User: The target is a hemerythrin domain-containing protein from Bacillota.

Target sequence: MGNLDMLKKQHEEVLALIKTIRGMVAEHPEEKSKEIAFHINALSGKLKMHLMSEDQFLYPSLMQSRSQTIRNTAQTFNREMGNLAQLFHSFAQQYNTPSKIIQNKHQFIAESQKIFRLIEERTKNEDTKLYPLITAK

Starting nanobody, numbered sequentially along the chain: QVQLQESGGGLVQPGGSLRLSCAASGDTSNLIEMGWYRQSPGKQRELVATIDVLGLADHVYSVKGRFTISRENAKNAWYLQMNSLKPEDTGVYYCHAFGLLNRESWGQGTQVTVSS

This is the structural model for those sequences.
Amino acid sequence: MGNLDMLKKQHEEVLALIKTIRGMVAEHPEEKSKEIAFHINALSGKLKMHLMSEDQFLYPSLMQSRSQTIRNTAQTFNREMGNLAQLFHSFAQQYNTPSKIIQNKHQFIAESQKIFRLIEERTKNEDTKLYPLITAK
Amino acid sequence: QVQLQESGGGLVQPGGSLRLSCAASGDTSNLIEMGWYRQSPGKQRELVATIDVLGLADHVYSVKGRFTISRENAKNAWYLQMNSLKPEDTGVYYCHAFGLLNRESWGQGTQVTVSS
């Protein structure tokens, strides 16, 4: 249960970074491009840490379950997180400097809205569908 | 670099059903959202429904409860099941894919005509 609290805290940190970036993009994306790029890089690091935490603590526990349904659910979530991590990596590489954001402003706005929604959707699904399986044993 | 091919349009009476299909080919690795748009005569193209790579679907209010978007990942395909069709649903329906790295794609369109 201590490790589950750490995973949920990491969700809060990821969502807080997304909220910060959305605020800057909605107001002044050209003027805030340096701060936006900084927070995109911070978000990339937080997502990497979150995936490592799940690989270290969550998935080993769930894959030891005697329930095939729990093991299959964990495998599906693990694959989805890997896919989302690759998508976010591509997004971050495209927009990780102020000049890349400025030169591609409309593209950046459209892509960030969609990738952030995917991250938010995934963290909600983990909180409501995956993490309770740890306590269900 | 993603190419989209629609099928399943046609002529149907009010209250009838159609199922539109969209097949994607090419490099689909950066797709994050897919959708269906339509264009009625004399009007601009408008969104009908979307589905993302995690399976979350969203439908515009005028079709909610009547249309259902779905996805079949193994075939790189998306579908629009259209039930309880009305004359105002008449138009050209376009498959749409949104990808990272400026990889947005449109199909050529398929005609749906709802007429008594």

All structures and outcomes here are computed, so each verdict rests on prediction rather than an assay.

The binder's L31, in CDR1, grazes target L87, while L100, in CDR3, packs against target L87, F91 and E111. Does L31I+L100V weaken the interaction?

Model: Yes, it is predicted to weaken it greatly, so the starting design stays as the baseline. The variant has no reliable pose from which to read contacts. Valine may be too short to reach the target's L87 and F91, but either change could be responsible.

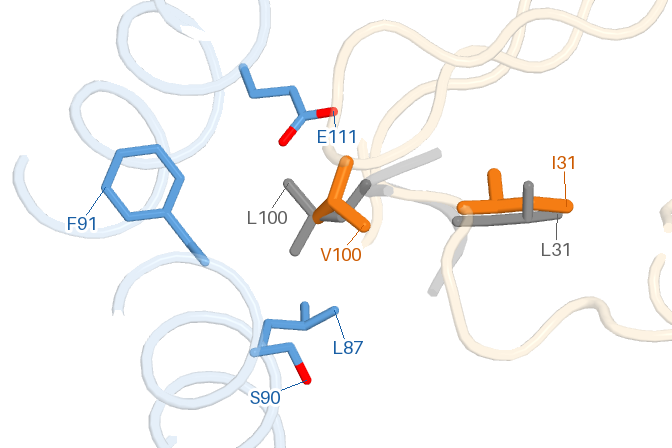
L31I+L100V overlaid on the baseline pose, with old side chains gray, new ones orange and target L87, S90, F91 and E111 blue. Throughout, dashed lines are the polar contacts of just the one model drawn; the text counts only contacts that most of the models share.

User: In CDR3, F98 rests against target A110, E111 and K114. What is the expected outcome of L31I+F98I?

Model: Probably much diminished binding, with no dependable pose. Isoleucine may be a poor substitute for the broad aromatic face of F98, though L31I appears in both variants so far and could also be the cause.

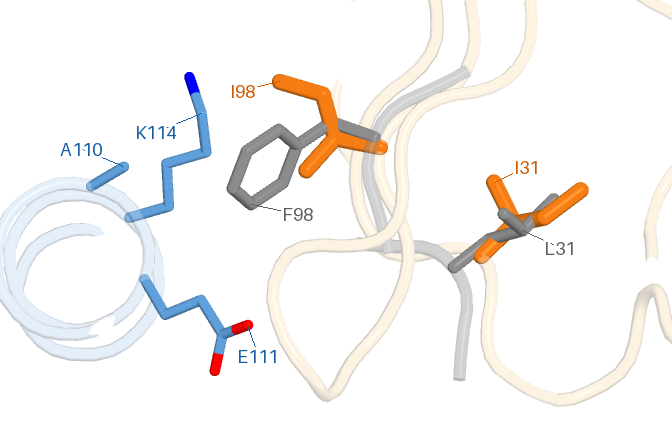
L31I+F98I overlaid on the baseline pose, near target A110, E111 and K114.

User: N30 in CDR1 brushes target L87 and S90, and L56 in CDR2 lies against target E121. Following N30D+L56F, how does the binder compare with the baseline?

Model: It is predicted to bind far worse, and its placement is uncertain. The contacts cannot tell us whether the new charge or the bulkier ring is to blame.

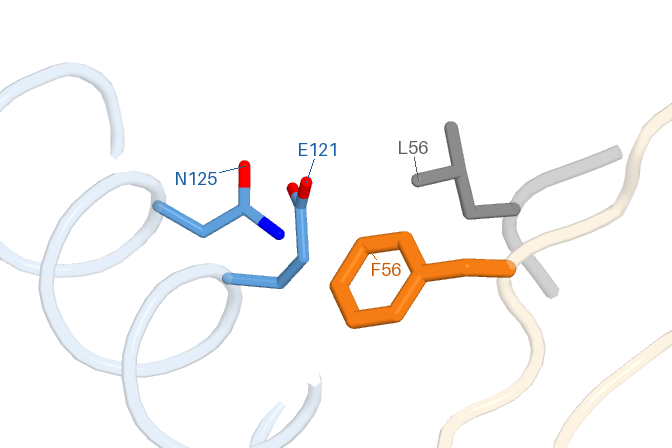
L56F with target E121 and N125.

User: L101 in CDR3 touches target Q94 and makes a backbone hydrogen bond to target E111. How does N30D+L101G look for binding?

Model: Poor; modelled binding deteriorates, and no clear pose emerges. Aspartate adds a charge near the target's hydrophobic L87, while glycine removes a side chain, so this pair cannot show what either does alone.

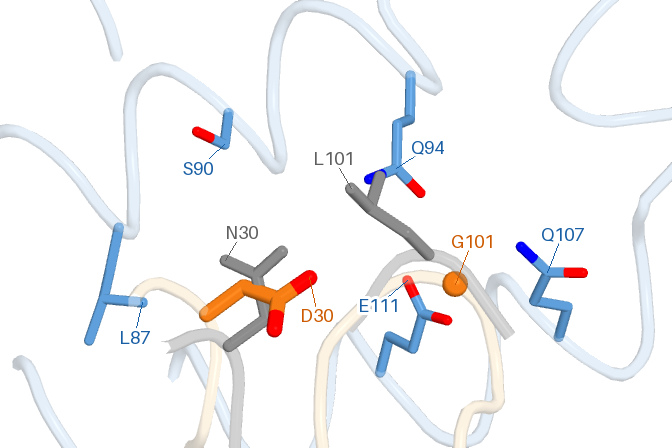
N30D+L101G with target L87, S90, Q94, Q107 and E111.

User: L54 in CDR2 contacts target E80, L118 and E121. True or false: L54Q+L100E would boost affinity.

Model: False; predicted affinity goes down. The new contacts are uncertain, but both leucines cover hydrophobic target residues, and burying polar groups there probably costs favorable interactions with water. The new glutamate might also repel target E111.

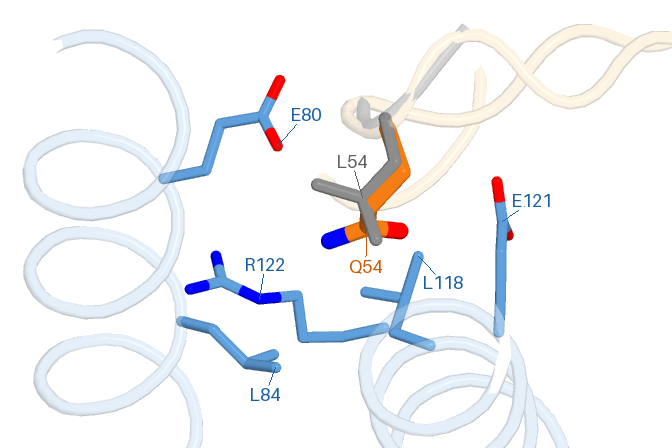
L54Q overlaid on the baseline pose, near target E80, L84, L118 and E121.

User: Does L56S+L100H, replacing the leucines beside target E121 and F91 respectively, weaken or strengthen the binder's grip?

Model: It weakens the predicted grip sharply, leaving no trustworthy pose. Serine is small and histidine fairly polar, so lost hydrophobic packing at either position is plausible.

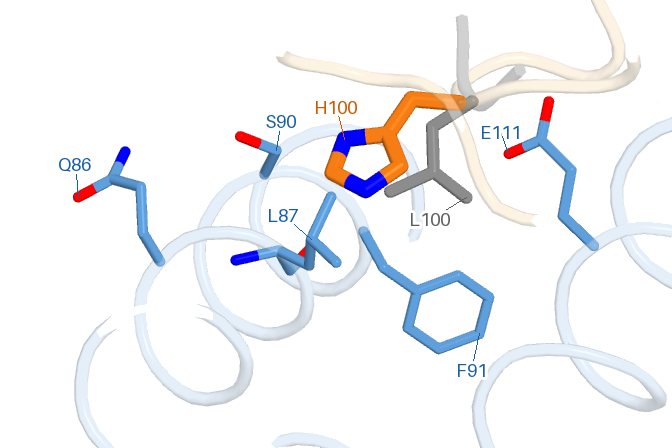
L100H overlaid on the baseline pose, near target L87, S90, F91 and E111.

User: D52 in CDR2 sits against target L118, close to the like charge of target E121. Does D52W weaken the interaction?

Model: Yes, the modelled interaction is much weaker, and the binder cannot be placed reliably. Tryptophan removes the charge repulsion, but its large, rigid ring system may not fit the space.

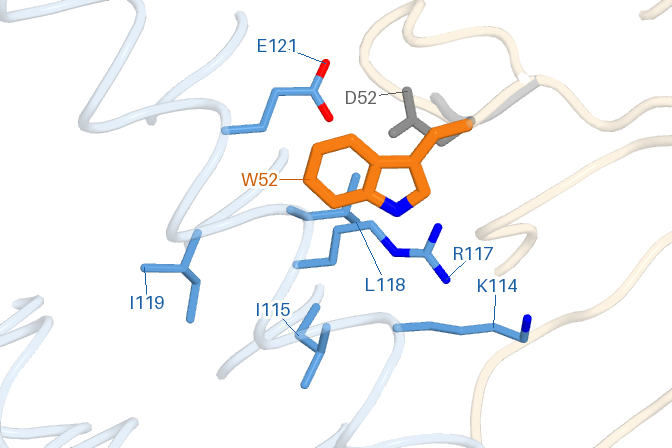
D52W overlaid on the baseline pose, near target K114, R117, L118 and E121.

User: G99 in CDR3 only just reaches target E111, and L56 adjoins target E121. What is the expected outcome of L56R+G99K?

Model: Probably greatly diminished binding. Positive charges near glutamates might seem attractive, yet there is no credible pose to support new salt bridges. Lysine may crowd the loop where glycine fits, or arginine may sacrifice leucine's packing.

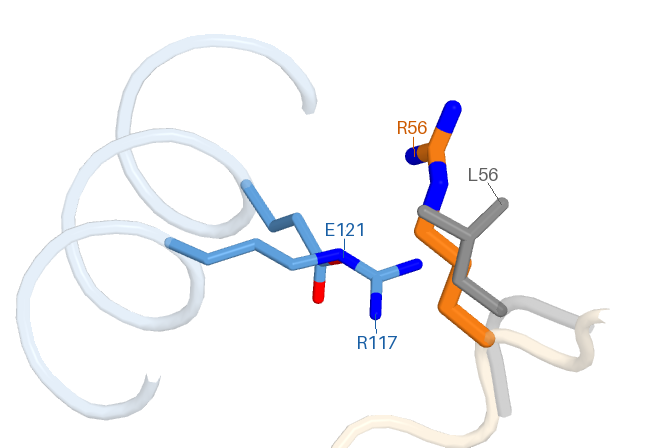
L56R with target R117 and E121.

User: Following L56W alone, at that same contact with target E121, how does the binder compare with the baseline?

Model: It is predicted to bind worse, with its pose unresolved. Tryptophan offers plenty of nonpolar surface, which suggests that size and shape also matter here.

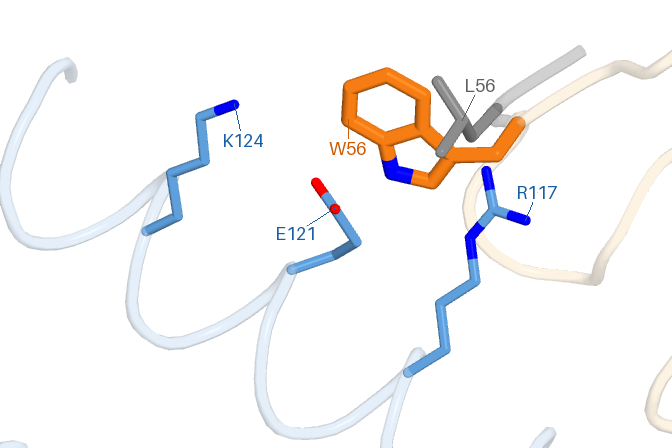
L56W with target R117, E121 and K124.

User: And how does L56D look for binding?

Model: Very poor; computed binding deteriorates steeply. No pose is firm enough to confirm a cause, but aspartate gives up leucine's nonpolar surface and would put a negative charge near target E121.

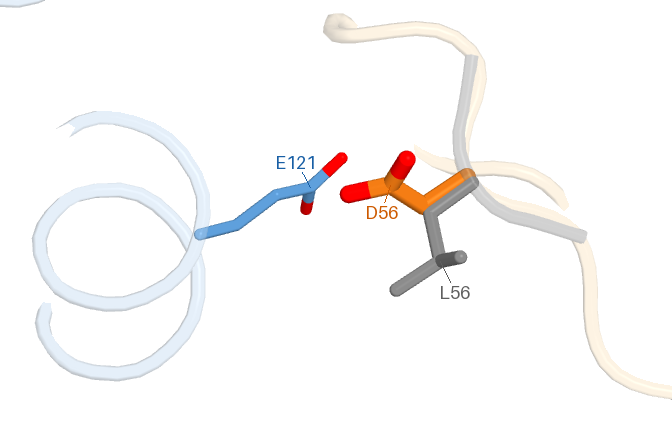
L56D overlaid on the baseline pose, near target E121.

User: Back in CDR3, F98 meets target A110, E111 and K114, and L101 meets target Q94 and E111. True or false: F98Y+L101G would boost affinity.

Model: True, predicted affinity goes up, and both changes enter the baseline. Y98 still packs against target E111 and K114 and adds a hydrogen bond to E111. G101 keeps the backbone hydrogen bond to target E111 and gains one to Q94.

Tyrosine's hydroxyl suits a carboxylate partner, and glycine may let the loop settle closer. However, L101G also appears in the unfavorable pair with N30D, and neither change is isolated here.

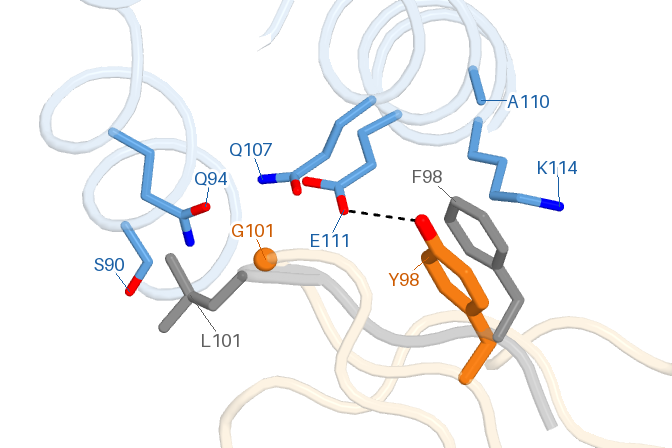
F98Y+L101G with target Q94, A110, E111 and K114.

User: I32 in CDR1 contacts target L87, K114 and L118, while D52 remains by target L118 and E121. Does I32M+D52L weaken or strengthen the grip?

Model: It strengthens the predicted grip, and both changes are carried forward. M32 lies against target E111, K114 and I115, and L52 against target R117 and L118. Their neighbors shift too. Binder E33 gains a salt bridge to target R117 relative to the previous baseline, binder L54 trades target M81 and E121 for N83 and L84, and binder V53 loses target L118.

Leucine probably relieves the charge repulsion without tryptophan's bulk, and flexible methionine may follow the helix surface well. Their separate contributions are unknown.

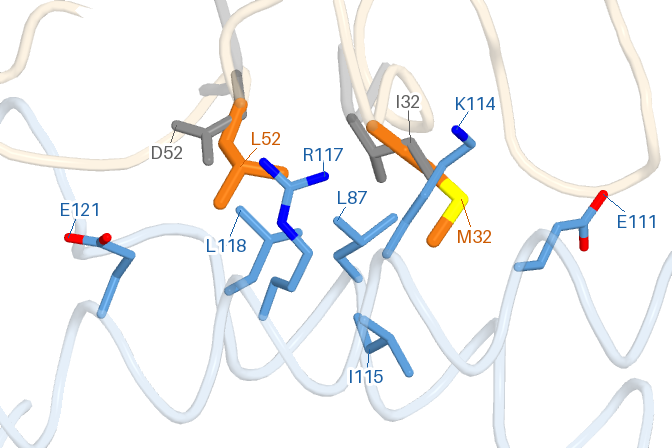
I32M+D52L with target E111, K114, I115, R117, L118 and E121.

User: L100 now rests on target S90 and F91, and G99 still skims target E111. Does G99K+L100Y weaken the interaction?

Model: Yes, the prediction is a large loss, with no settled pose. Both changes add bulk and may crowd CDR3. This is another loss involving G99K, though again it has a partner.

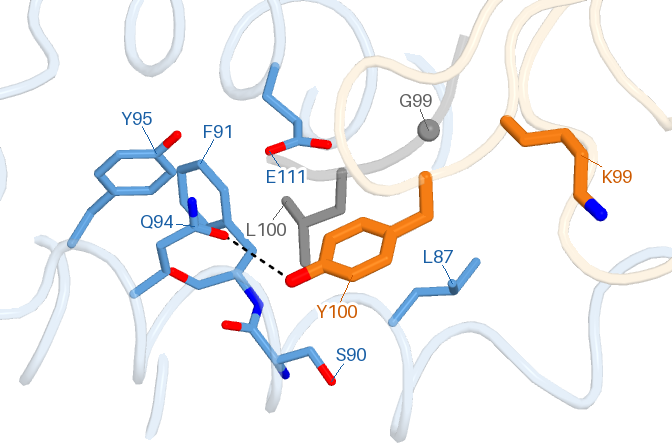
G99K+L100Y with target S90, F91, Q94, Y95 and E111.

User: L56 now contacts target F77, N125 and K129, and Y98 hydrogen-bonds to target E111. What is the expected outcome of L56R+Y98F?

Model: Probably much diminished binding, and the new contacts cannot be trusted. Phenylalanine lacks the hydroxyl for that hydrogen bond, while arginine would bring a charge beside the target's F77. Either could account for the drop.

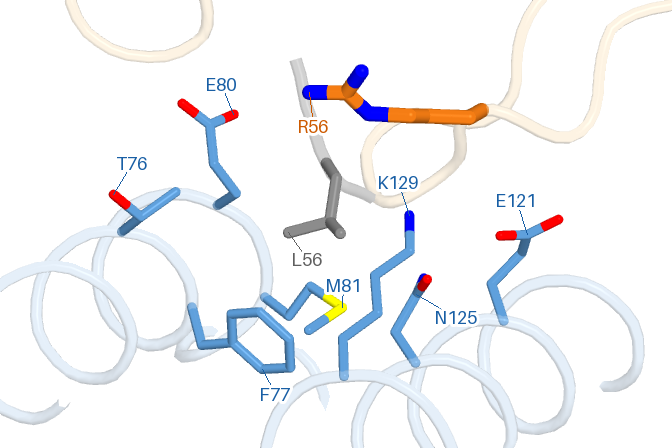
L56R overlaid on the baseline pose, near target F77, E121, N125 and K129.

User: Following L56N+L100Y, which replaces the leucines on target F77 and F91, how does the binder compare with the baseline?

Model: It is expected to bind far worse and has no convincing pose. Together with the earlier replacements, this suggests that both sites prefer a medium-sized aliphatic side chain, although only position 56 has been changed alone.

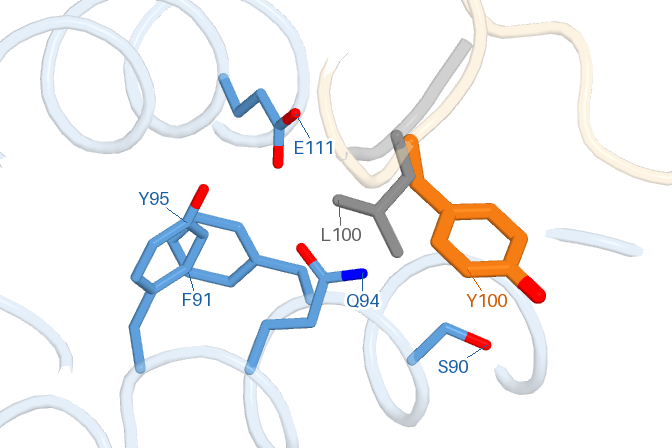
L100Y with target S90, F91, Q94, Y95 and E111.

User: M32 nestles against target E111, K114 and I115. How does M32Q look for binding?

Model: Very poor; predicted binding falls sharply, and the pose becomes uncertain. Glutamine has about methionine's reach but ends in a polar amide, so this single change points to a need for nonpolar character beside target I115.

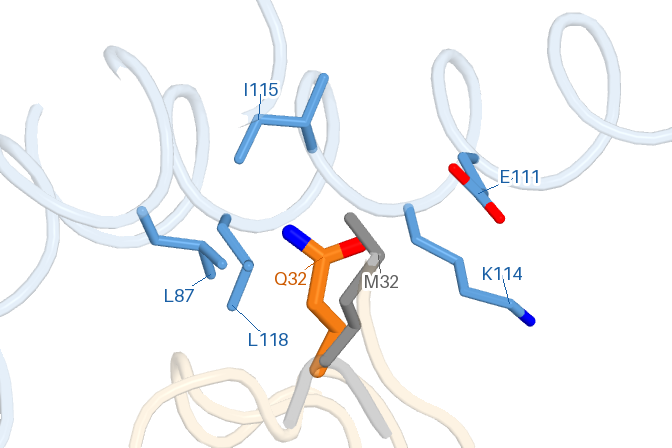
M32Q overlaid on the baseline pose, near target E111, K114 and I115.

User: G55 in CDR2 shares a backbone-to-backbone hydrogen bond with target E80. True or false: G55V would boost affinity.

Model: True, computed affinity goes up, and G55V joins the baseline. V55 packs against target E121 in place of that hydrogen bond. Elsewhere, binder N30 gains a hydrogen bond to target S90, and binder L52 and L54 reach target K114 and L87 respectively, while binder E33 loses its salt bridge to target R117. Valine may stiffen the loop and add enough packing to outweigh the lost polar contacts.

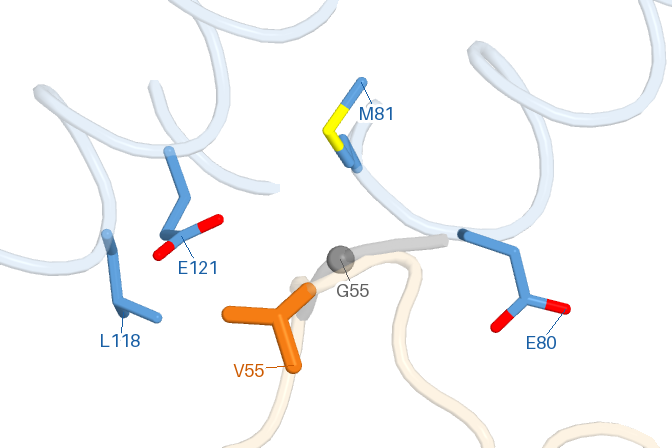
G55V with target E80, M81, L118 and E121.

User: M32 still contacts target E111, K114 and I115, and the G101 backbone bonds to target E111. Does M32D+G101L weaken or strengthen the grip?

Model: It weakens the modelled grip severely, with no reliable pose, so the baseline stands. Aspartate probably suits position 32 poorly, as glutamine does, though restoring leucine at 101 may contribute.

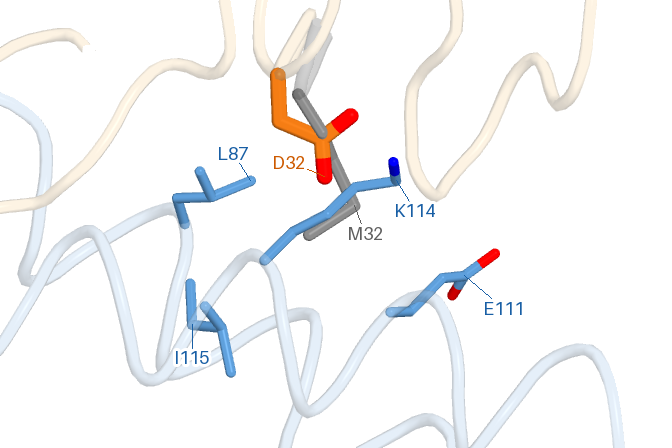
M32D overlaid on the baseline pose, near target L87, E111, K114 and I115.

User: Which design is best overall?

Model: The one carrying I32M+D52L+G55V+F98Y+L101G. It is predicted to bind far better than the starting design, and its interface is modelled with confidence.

Final sequence: QVQLQESGGGLVQPGGSLRLSCAASGDTSNLMEMGWYRQSPGKQRELVATILVLVLADHVYSVKGRFTISRENAKNAWYLQMNSLKPEDTGVYYCHAYGLGNRESWGQGTQVTVSS

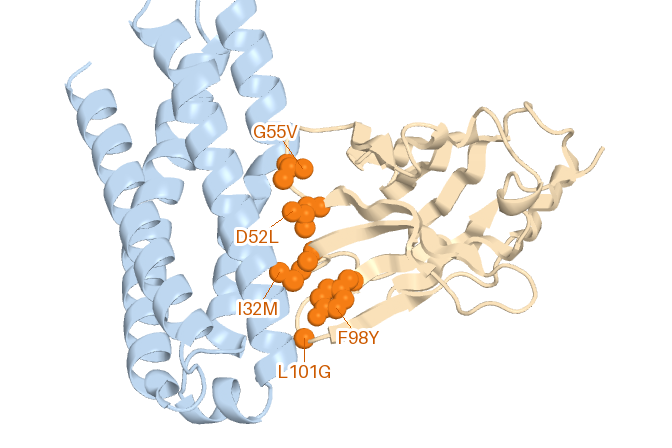
The whole final complex, with the target pale blue, the binder pale orange and the side chains that differ from the start as orange spheres.

User: What does this target want from a binder?

Model: The predictions favor moderately sized nonpolar side chains spread across its helices. In CDR1, that means methionine at 32, against target K114 and I115. In CDR2, it means leucine at 52 by target L118, leucine at 54 on target L84, L87 and L118, valine at 55 by target E121, and leucine at 56 on target F77 and M81. In CDR3, leucine at 100 covers target S90 and F91.

They also favor hydrogen bonds around target E111, supplied by tyrosine at 98 and the backbones of binder G101 and N102. Further polar contacts link binder N30 to target S90, binder E33 to target K114, and framework residues R71 and N73 to target E80, though no variant isolates their value.

The clearest things to avoid, judging by single changes, are glutamine at 32, tryptophan at 52, and tryptophan or aspartate at 56. With less certainty, because the evidence comes from pairs, the predictions also disfavor replacing L100, making position 54 polar, losing the ring or hydroxyl at 98, and introducing N30D, L31I or G99K.